A glutamate on a helix, flanked by nonpolar side chains and lying near a β-strand, marked the binding site on the target, a STAS domain-containing protein from Methylocystaceae. The binder was a nanobody of 116 residues.

Target sequence: MITVRLPEILDIRAASPLAAELLHARGNPLTIDASDVAKVGTQCIQVLLSAHATWTADGLPLNVAHPSETLLDALETLGIPFTKISEQESAK

Starting nanobody: QLQLVESGGGLVQAGGSMRLSCAASGSLDDYTDGWHRQAPGKQRELVAAIAGGITLYDDSVKGRFTISRDNTKNTVYLQMNSLKVEDTAVYYCARRRRGPDRPMYWGQGTQVTVSS

Backbone model:
């Protein structure tokens, strides 16, 4: 089980390093800790969507834990259900 | 020529601390840095990685180990606290250029032995 902690600011500049870290974690059950996210751009949301699709294709779980209100609001604004970036909602 | 040189390993008592360093020659741009470890009879496993301020940890070390990077020294660190006997392994510094299908570059490895 691998945990990736998202930084406070997930703007366009974070998209490349986020994708790189997720690729580094590929092949493992993954938890993404989203508790600190205070700003998020569409490019980073696209990376999260691609990561979930990749883990699904690999047959391994990817869960987004502790999603901040900012992340949830951004998904809602884009019409993206949370289940498109996470296997299941994590407790708390 | 990209070269990775680990240092800082050795023998330590359980509950103790140790800091590993990985000095890299060559370009820093667009790399992700990481630490892997291999215990006797086991496959090499990812321990921690860092890119652009985003950190990744194996759950067995989360909260005890901290990865960090000093770009001015082209050096990646692994601070290991609350060490356990099961942390005994050869620790390898690793670097991969960001992007698809990039090779992993490895250091020579440094032994960490945690005694009870």
């Amino acid at each position: 089980m691998i945990t990736v902690r998202l930084p406070e600011i997930l703007d366009i500049r974070a998209a490349s390093p986020l994708a790189a870290e997720l690729l580094h974690a590929r092949g493992n059950p993954l938890t993404i800790d989203a508790s600190d996210v205070a700003k998020v751009g569409t490019q980073c949301i696209q990376v999260l969507l691609s990561a979930h699709a990749t883990w699904t294709a690999d047959g391994l779980p990817l869960n987004v834990a502790h999603p901040s209100e900012t992340l949830l609001d951004a998904l809602e604004t884009l019409g993206i259900p949370f289940t498109k970036i996470s296997e299941q909602e994590s407790a708390k | 020529q990209l070269q990775l040189v680990e240092s800082g390993g050795g023998l330590v008592q359980a509950g103790g601390s140790m800091r590993l360093s990985c000095a890299a020659s060559g370009s820093l741009d667009d790399y992700t840095d990481g630490w892997h470890r291999q215990a006797p009879g086991k496959q090499r496993e990812l321990v921690a990685a860092i890119a652009g301020g985003i950190t990744l940890y194996d759950d067995s070390v989360k909260g005890r180990f901290t990865i960090s990077r000093d770009n001015t020294k082209n050096t990646v660190y692994l601070q290991m606290n609350s060490l356990k006997v099961e942390d005994t392994a050869v620790y390898y510094c690793a670097r991969r250029r960001r992007g698809p299908d990039r090779p992993m570059y490895w250091g020579q490895g440094t032994q960490v032995t945690v005694s009870s």

In the starting complex, that glutamate, target E21, accepted a hydrogen bond from binder T32 and lay against binder A51 and I54. Binder T55, Y57 and D59 paired their backbones with target R5, T3 and M1, respectively. All structures and binding effects described here were computed, not measured.

The first variant carried D58A in CDR2, a change predicted to be neutral for binding. The aspartate had only grazed target M1 and I2, and alanine did the same, so the carboxylate probably contributed little. A backbone hydrogen bond from binder I50 to target E21 appeared without evident benefit, and the starting design was kept.

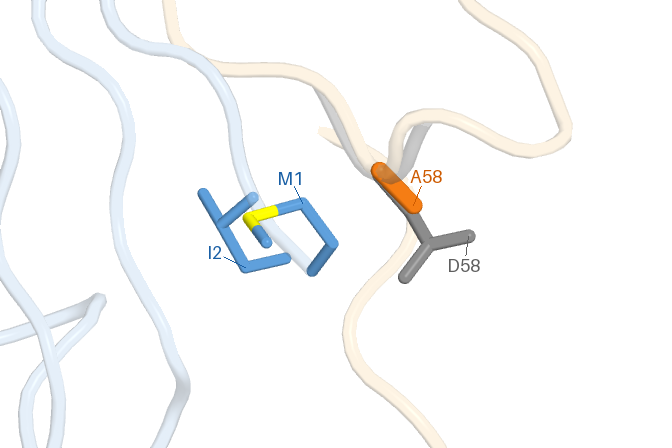
D58A beside target M1 and I2, with the old side chain in gray, the new one in orange and target residues in blue. Throughout, dashed lines are the polar contacts of just the one model drawn; the text goes by what most predictions agree on, which may be fewer bonds.

A51K, also in CDR2, appeared highly detrimental to modelled binding. Alanine had rested against P17 and E21 of the target helix, whereas the lysine variant could not be placed reliably. A site that suited a methyl group probably lacked room for lysine, despite the opposite charge nearby.

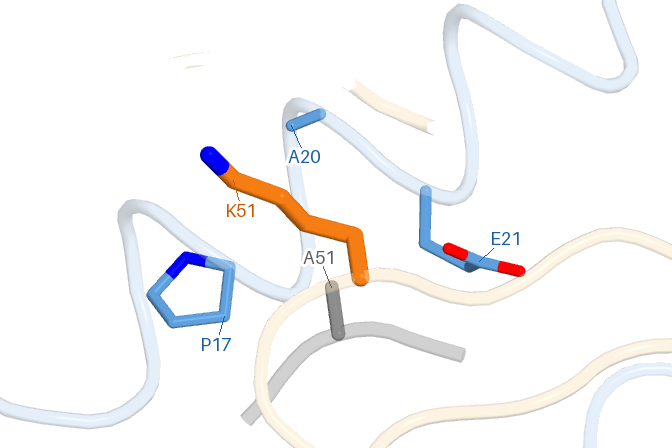
A51K with target P17, A20 and E21.

Relative to the starting design, I50Y did not appreciably alter the predicted association and was set aside. Both isoleucine and tyrosine made only marginal contact with target E21, suggesting that this CDR2 position could house an aromatic ring but gained nothing from it.

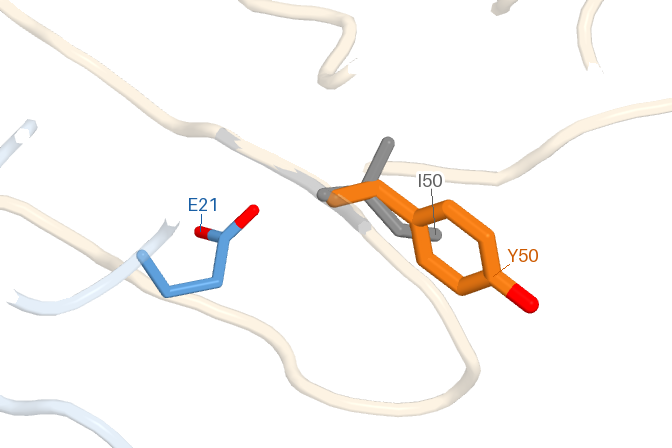
I50Y next to target E21.

The I50R variant was expected to bind less strongly than the starting design. The light contact with target E21 gave way to an uncertain binding geometry. Although arginine can form a salt bridge with glutamate, proximity alone was apparently not enough.

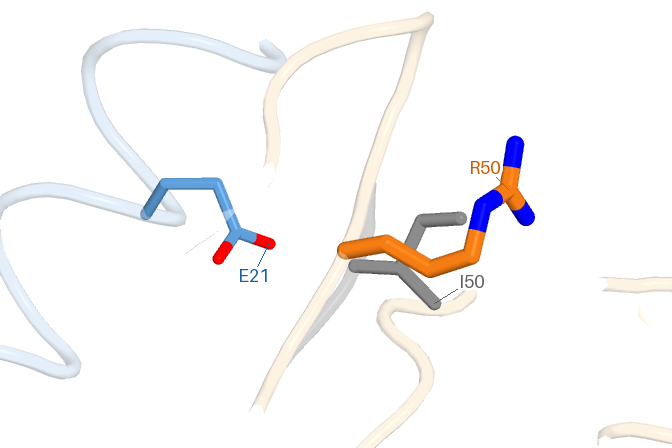
I50R next to target E21.

Modelling suggested that, upon I54K, the binder lost much of its affinity. This CDR2 isoleucine had nestled among target P7, P17, L18 and E21, and no dependable complex emerged with lysine. The patch was largely nonpolar, so burying a charged amine there was probably costly.

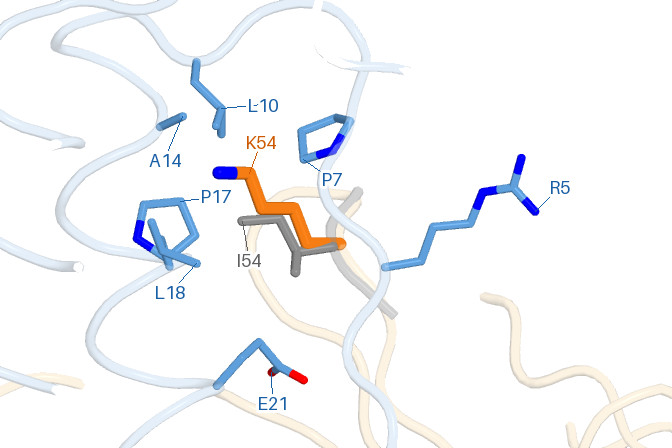
I54K laid onto the earlier design's pose, with target R5, P7, P17, L18 and E21.

L56T, in CDR2, was probably a neutral change for predicted binding. Leucine had reached target I2, V4 and A25, while threonine retained only V4. Binder L46 and A51 also lost contact with target H24 and P17, respectively, but binder T32 settled against target E21 and binder R96 hydrogen-bonded to target H24. These shifts may have offset one another, and leucine was retained.

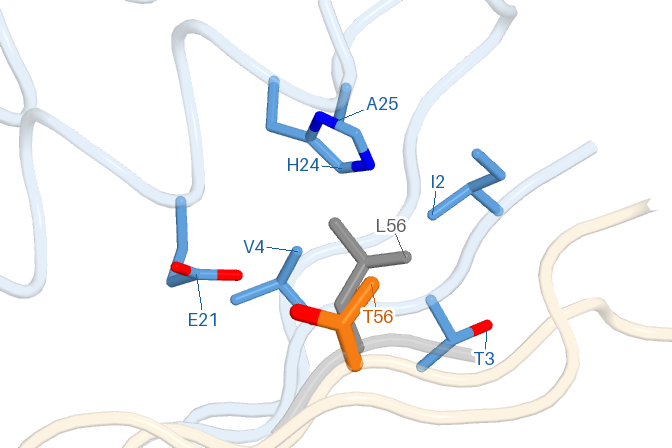
L56T among target I2, V4, E21, H24 and A25.

Y57H appeared highly beneficial to computed binding, and this CDR2 variant became the best design so far. Histidine kept the backbone hydrogen bond that tyrosine had made with target T3. The differences lay elsewhere: target H24 now touched binder T32 and L56 instead of L46, and binder D59 gained contact with target I2. The smaller ring may have let its neighbours seat better, although its own contacts did not explain the gain.

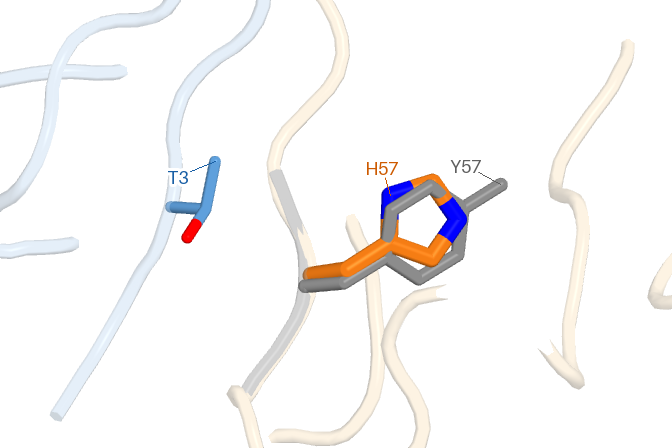
Y57H beside target T3.

Relative to the Y57H design, T55Q greatly weakened the predicted association. The backbone hydrogen bond from this CDR2 residue to target R5 persisted, so the contacts offered no explanation. One possibility is that β-branched threonine better supported the extended conformation needed for strand pairing.

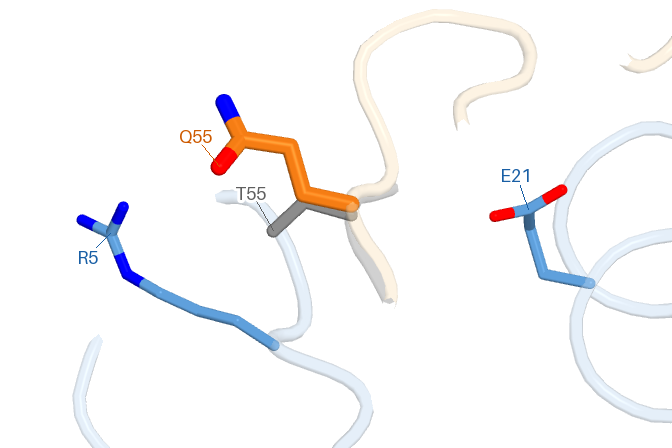
T55Q with target R5 and E21.

The I54E variant was predicted to bind far less strongly than the best design so far. Where isoleucine had covered target P7, P17, L18 and E21, glutamate left the binder without a well-defined placement. Its carboxylate would probably have had to shed water while approaching the like charge of target E21.

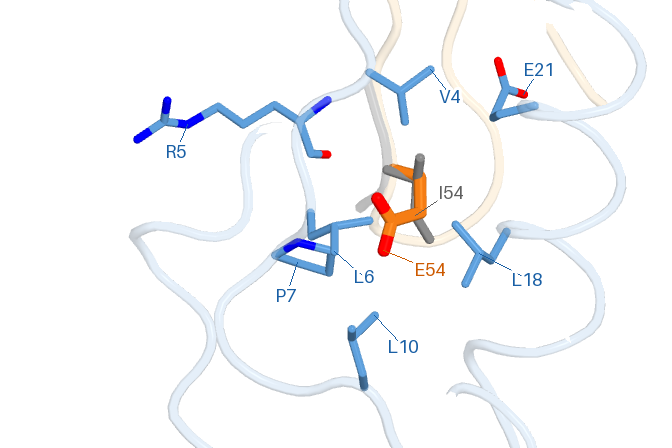
I54E laid onto the earlier design's pose, with target R5, P7, L18 and E21.

Modelling indicated a large loss of affinity upon L56R. Leucine had bridged I2 and V4 of the target strand and H24 and A25 of the helix, but arginine yielded no trustworthy arrangement. Since threonine had been tolerated earlier, length and charge were likelier obstacles than polarity alone.

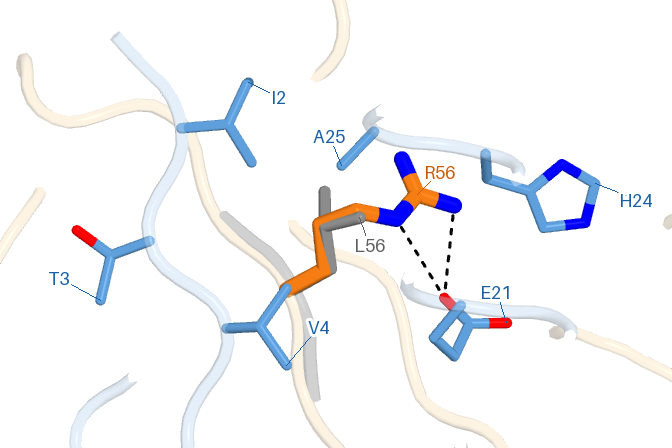
L56R among target I2, V4, E21, H24 and A25.

T32W, in CDR1, gave what was predicted to be a much worse binder. Threonine had hydrogen-bonded to target E21 and leaned on target H24, whereas the tryptophan complex was poorly defined. The substitution removed the hydroxyl and probably added more bulk than the helix surface could accept.

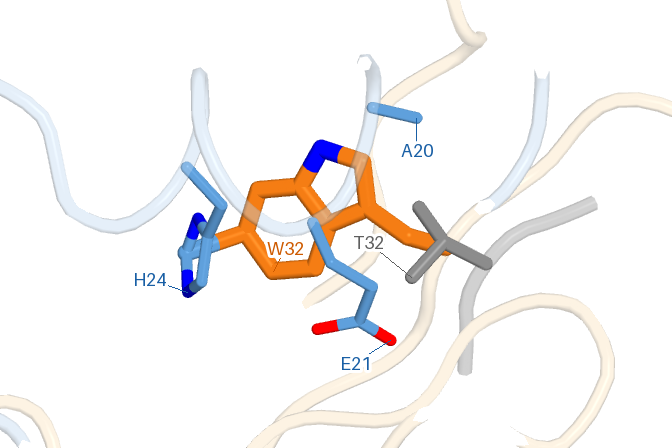
T32W with target A20, E21 and H24.

A51R appeared strongly detrimental to binding in the model. The close fit of alanine against target P17 and E21 was replaced by no credible alternative. Together with the lysine result, this suggested that the position had no space for a long, positively charged side chain.

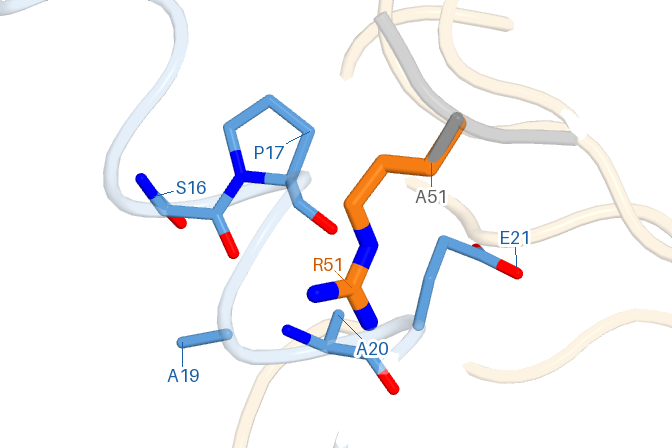
A51R laid onto the earlier design's pose, with target S16, P17, A20 and E21.

Relative to the best design so far, I54V strengthened the predicted association, and it was carried forward with Y57H. Valine touched the same target residues as isoleucine, namely P7, P17, L18 and E21, so no new contact accounted for the gain. It remained nonpolar and β-branched, and being one carbon smaller it may have fitted with less strain.

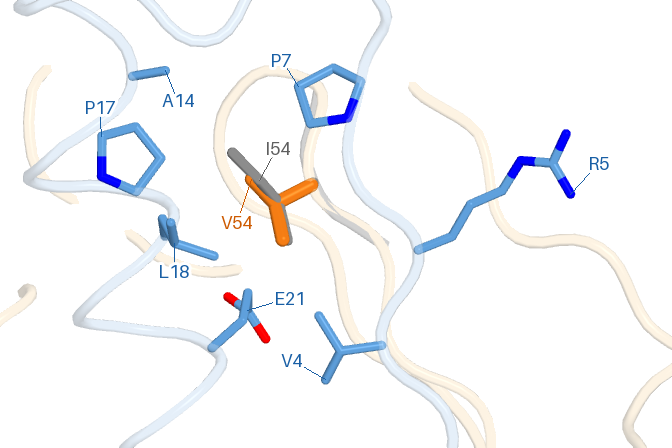
I54V among target P7, P17, L18 and E21.

The I50H variant was computed to bind far less strongly than the I54V/Y57H design. Isoleucine had merely brushed target E21, yet with histidine the binder's position became uncertain. So slight a contact did not explain the loss. Given the earlier tolerance of tyrosine but not arginine, a fairly hydrophobic residue may have been needed to support CDR2 itself.

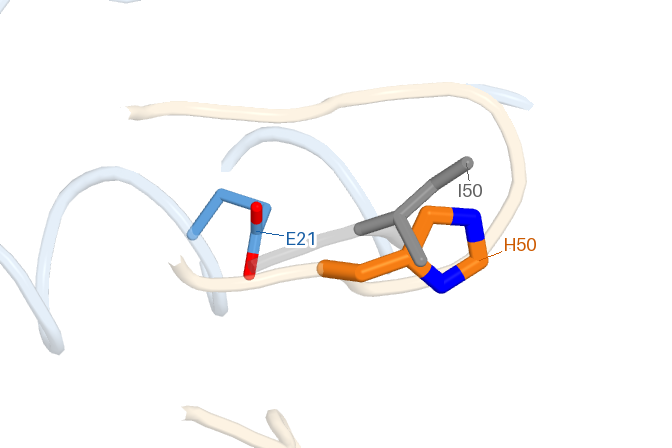
I50H next to target E21.

Modelling suggested that, upon R98F in CDR3, the binder gained affinity, and the substitution joined I54V/Y57H. Arginine had lain against target P17 and A20; phenylalanine kept both contacts and added target S16. Binder A51 also gained a backbone hydrogen bond to target E21. A flat, nonpolar ring plausibly covered these small, uncharged helix residues better than a flexible, charged chain.

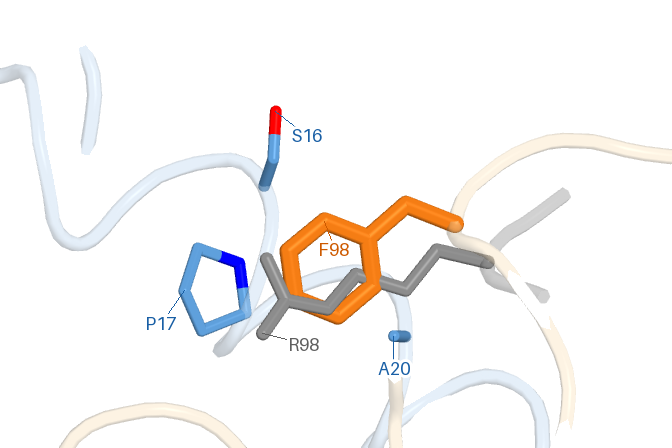
R98F with target S16, P17 and A20.

T32S was predicted to be roughly neutral. Threonine had by now been touching target A20 and H24 as well as hydrogen-bonding to E21. Serine kept that bond and exchanged the packing for a hydrogen bond to target H24, while binder A51 lost its backbone bond to target E21. The trade seemed about even, and threonine stayed.

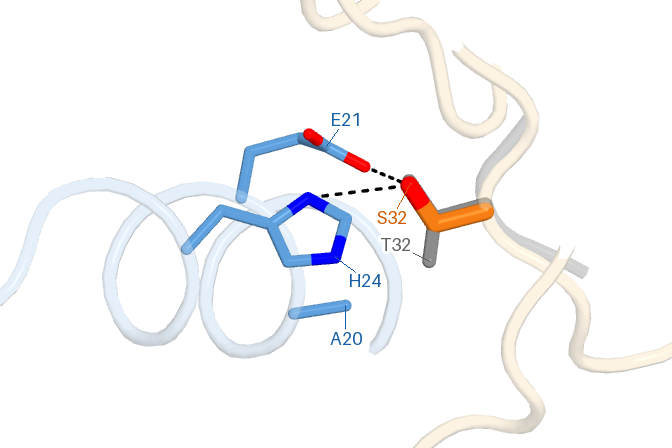
T32S with target A20, E21 and H24.

V54E appeared severely detrimental to predicted binding. Valine had fitted against target P7, P17, L18 and E21, and glutamate again produced no reliable complex. The improvements elsewhere apparently could not compensate for a charge in this mostly nonpolar patch.

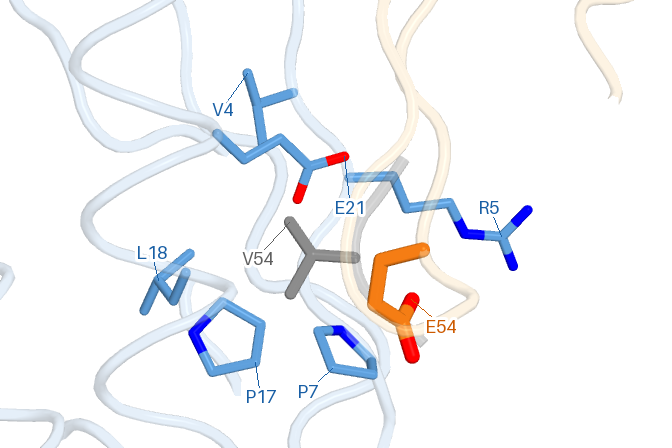
V54E among target P7, P17, L18 and E21.

The best design overall was I54V/Y57H/R98F, which had a confidently modelled interface and was predicted to bind far better than the starting nanobody.

Final sequence: QLQLVESGGGLVQAGGSMRLSCAASGSLDDYTDGWHRQAPGKQRELVAAIAGGVTLHDDSVKGRFTISRDNTKNTVYLQMNSLKVEDTAVYYCARRRFGPDRPMYWGQGTQVTVSS

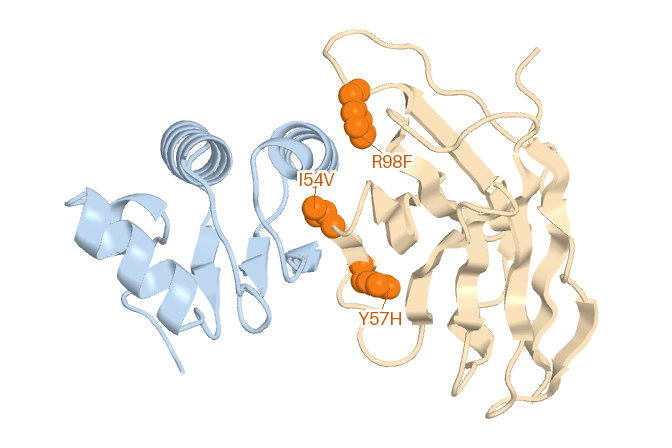
The final complex, with the target in pale blue, the binder in pale orange and the side chains of I54V/Y57H/R98F as orange spheres.

Taken together, the predictions favored a binder that paired its backbone with the target's N-terminal strand through positions 55, 57 and 59 while covering the adjacent helix. Side chains mattered even along this pairing: threonine was much preferred to glutamine at 55, and histidine to tyrosine at 57. Against the helix, the favored binder residues were a compact nonpolar one at 54, with valine ahead of isoleucine, alanine at 51, phenylalanine at 98, and a small hydroxyl-bearing one at 32 to engage target E21. Binder position 56 accepted leucine or threonine, 50 isoleucine or tyrosine, and 58 aspartate or alanine.

The predictions disfavored either charge at binder position 54, tryptophan at 32, arginine or histidine at 50, and the long basic residues tried at 51 and 56. Despite the glutamate at its centre, the modelled site rewarded close, largely nonpolar fit over added positive charge.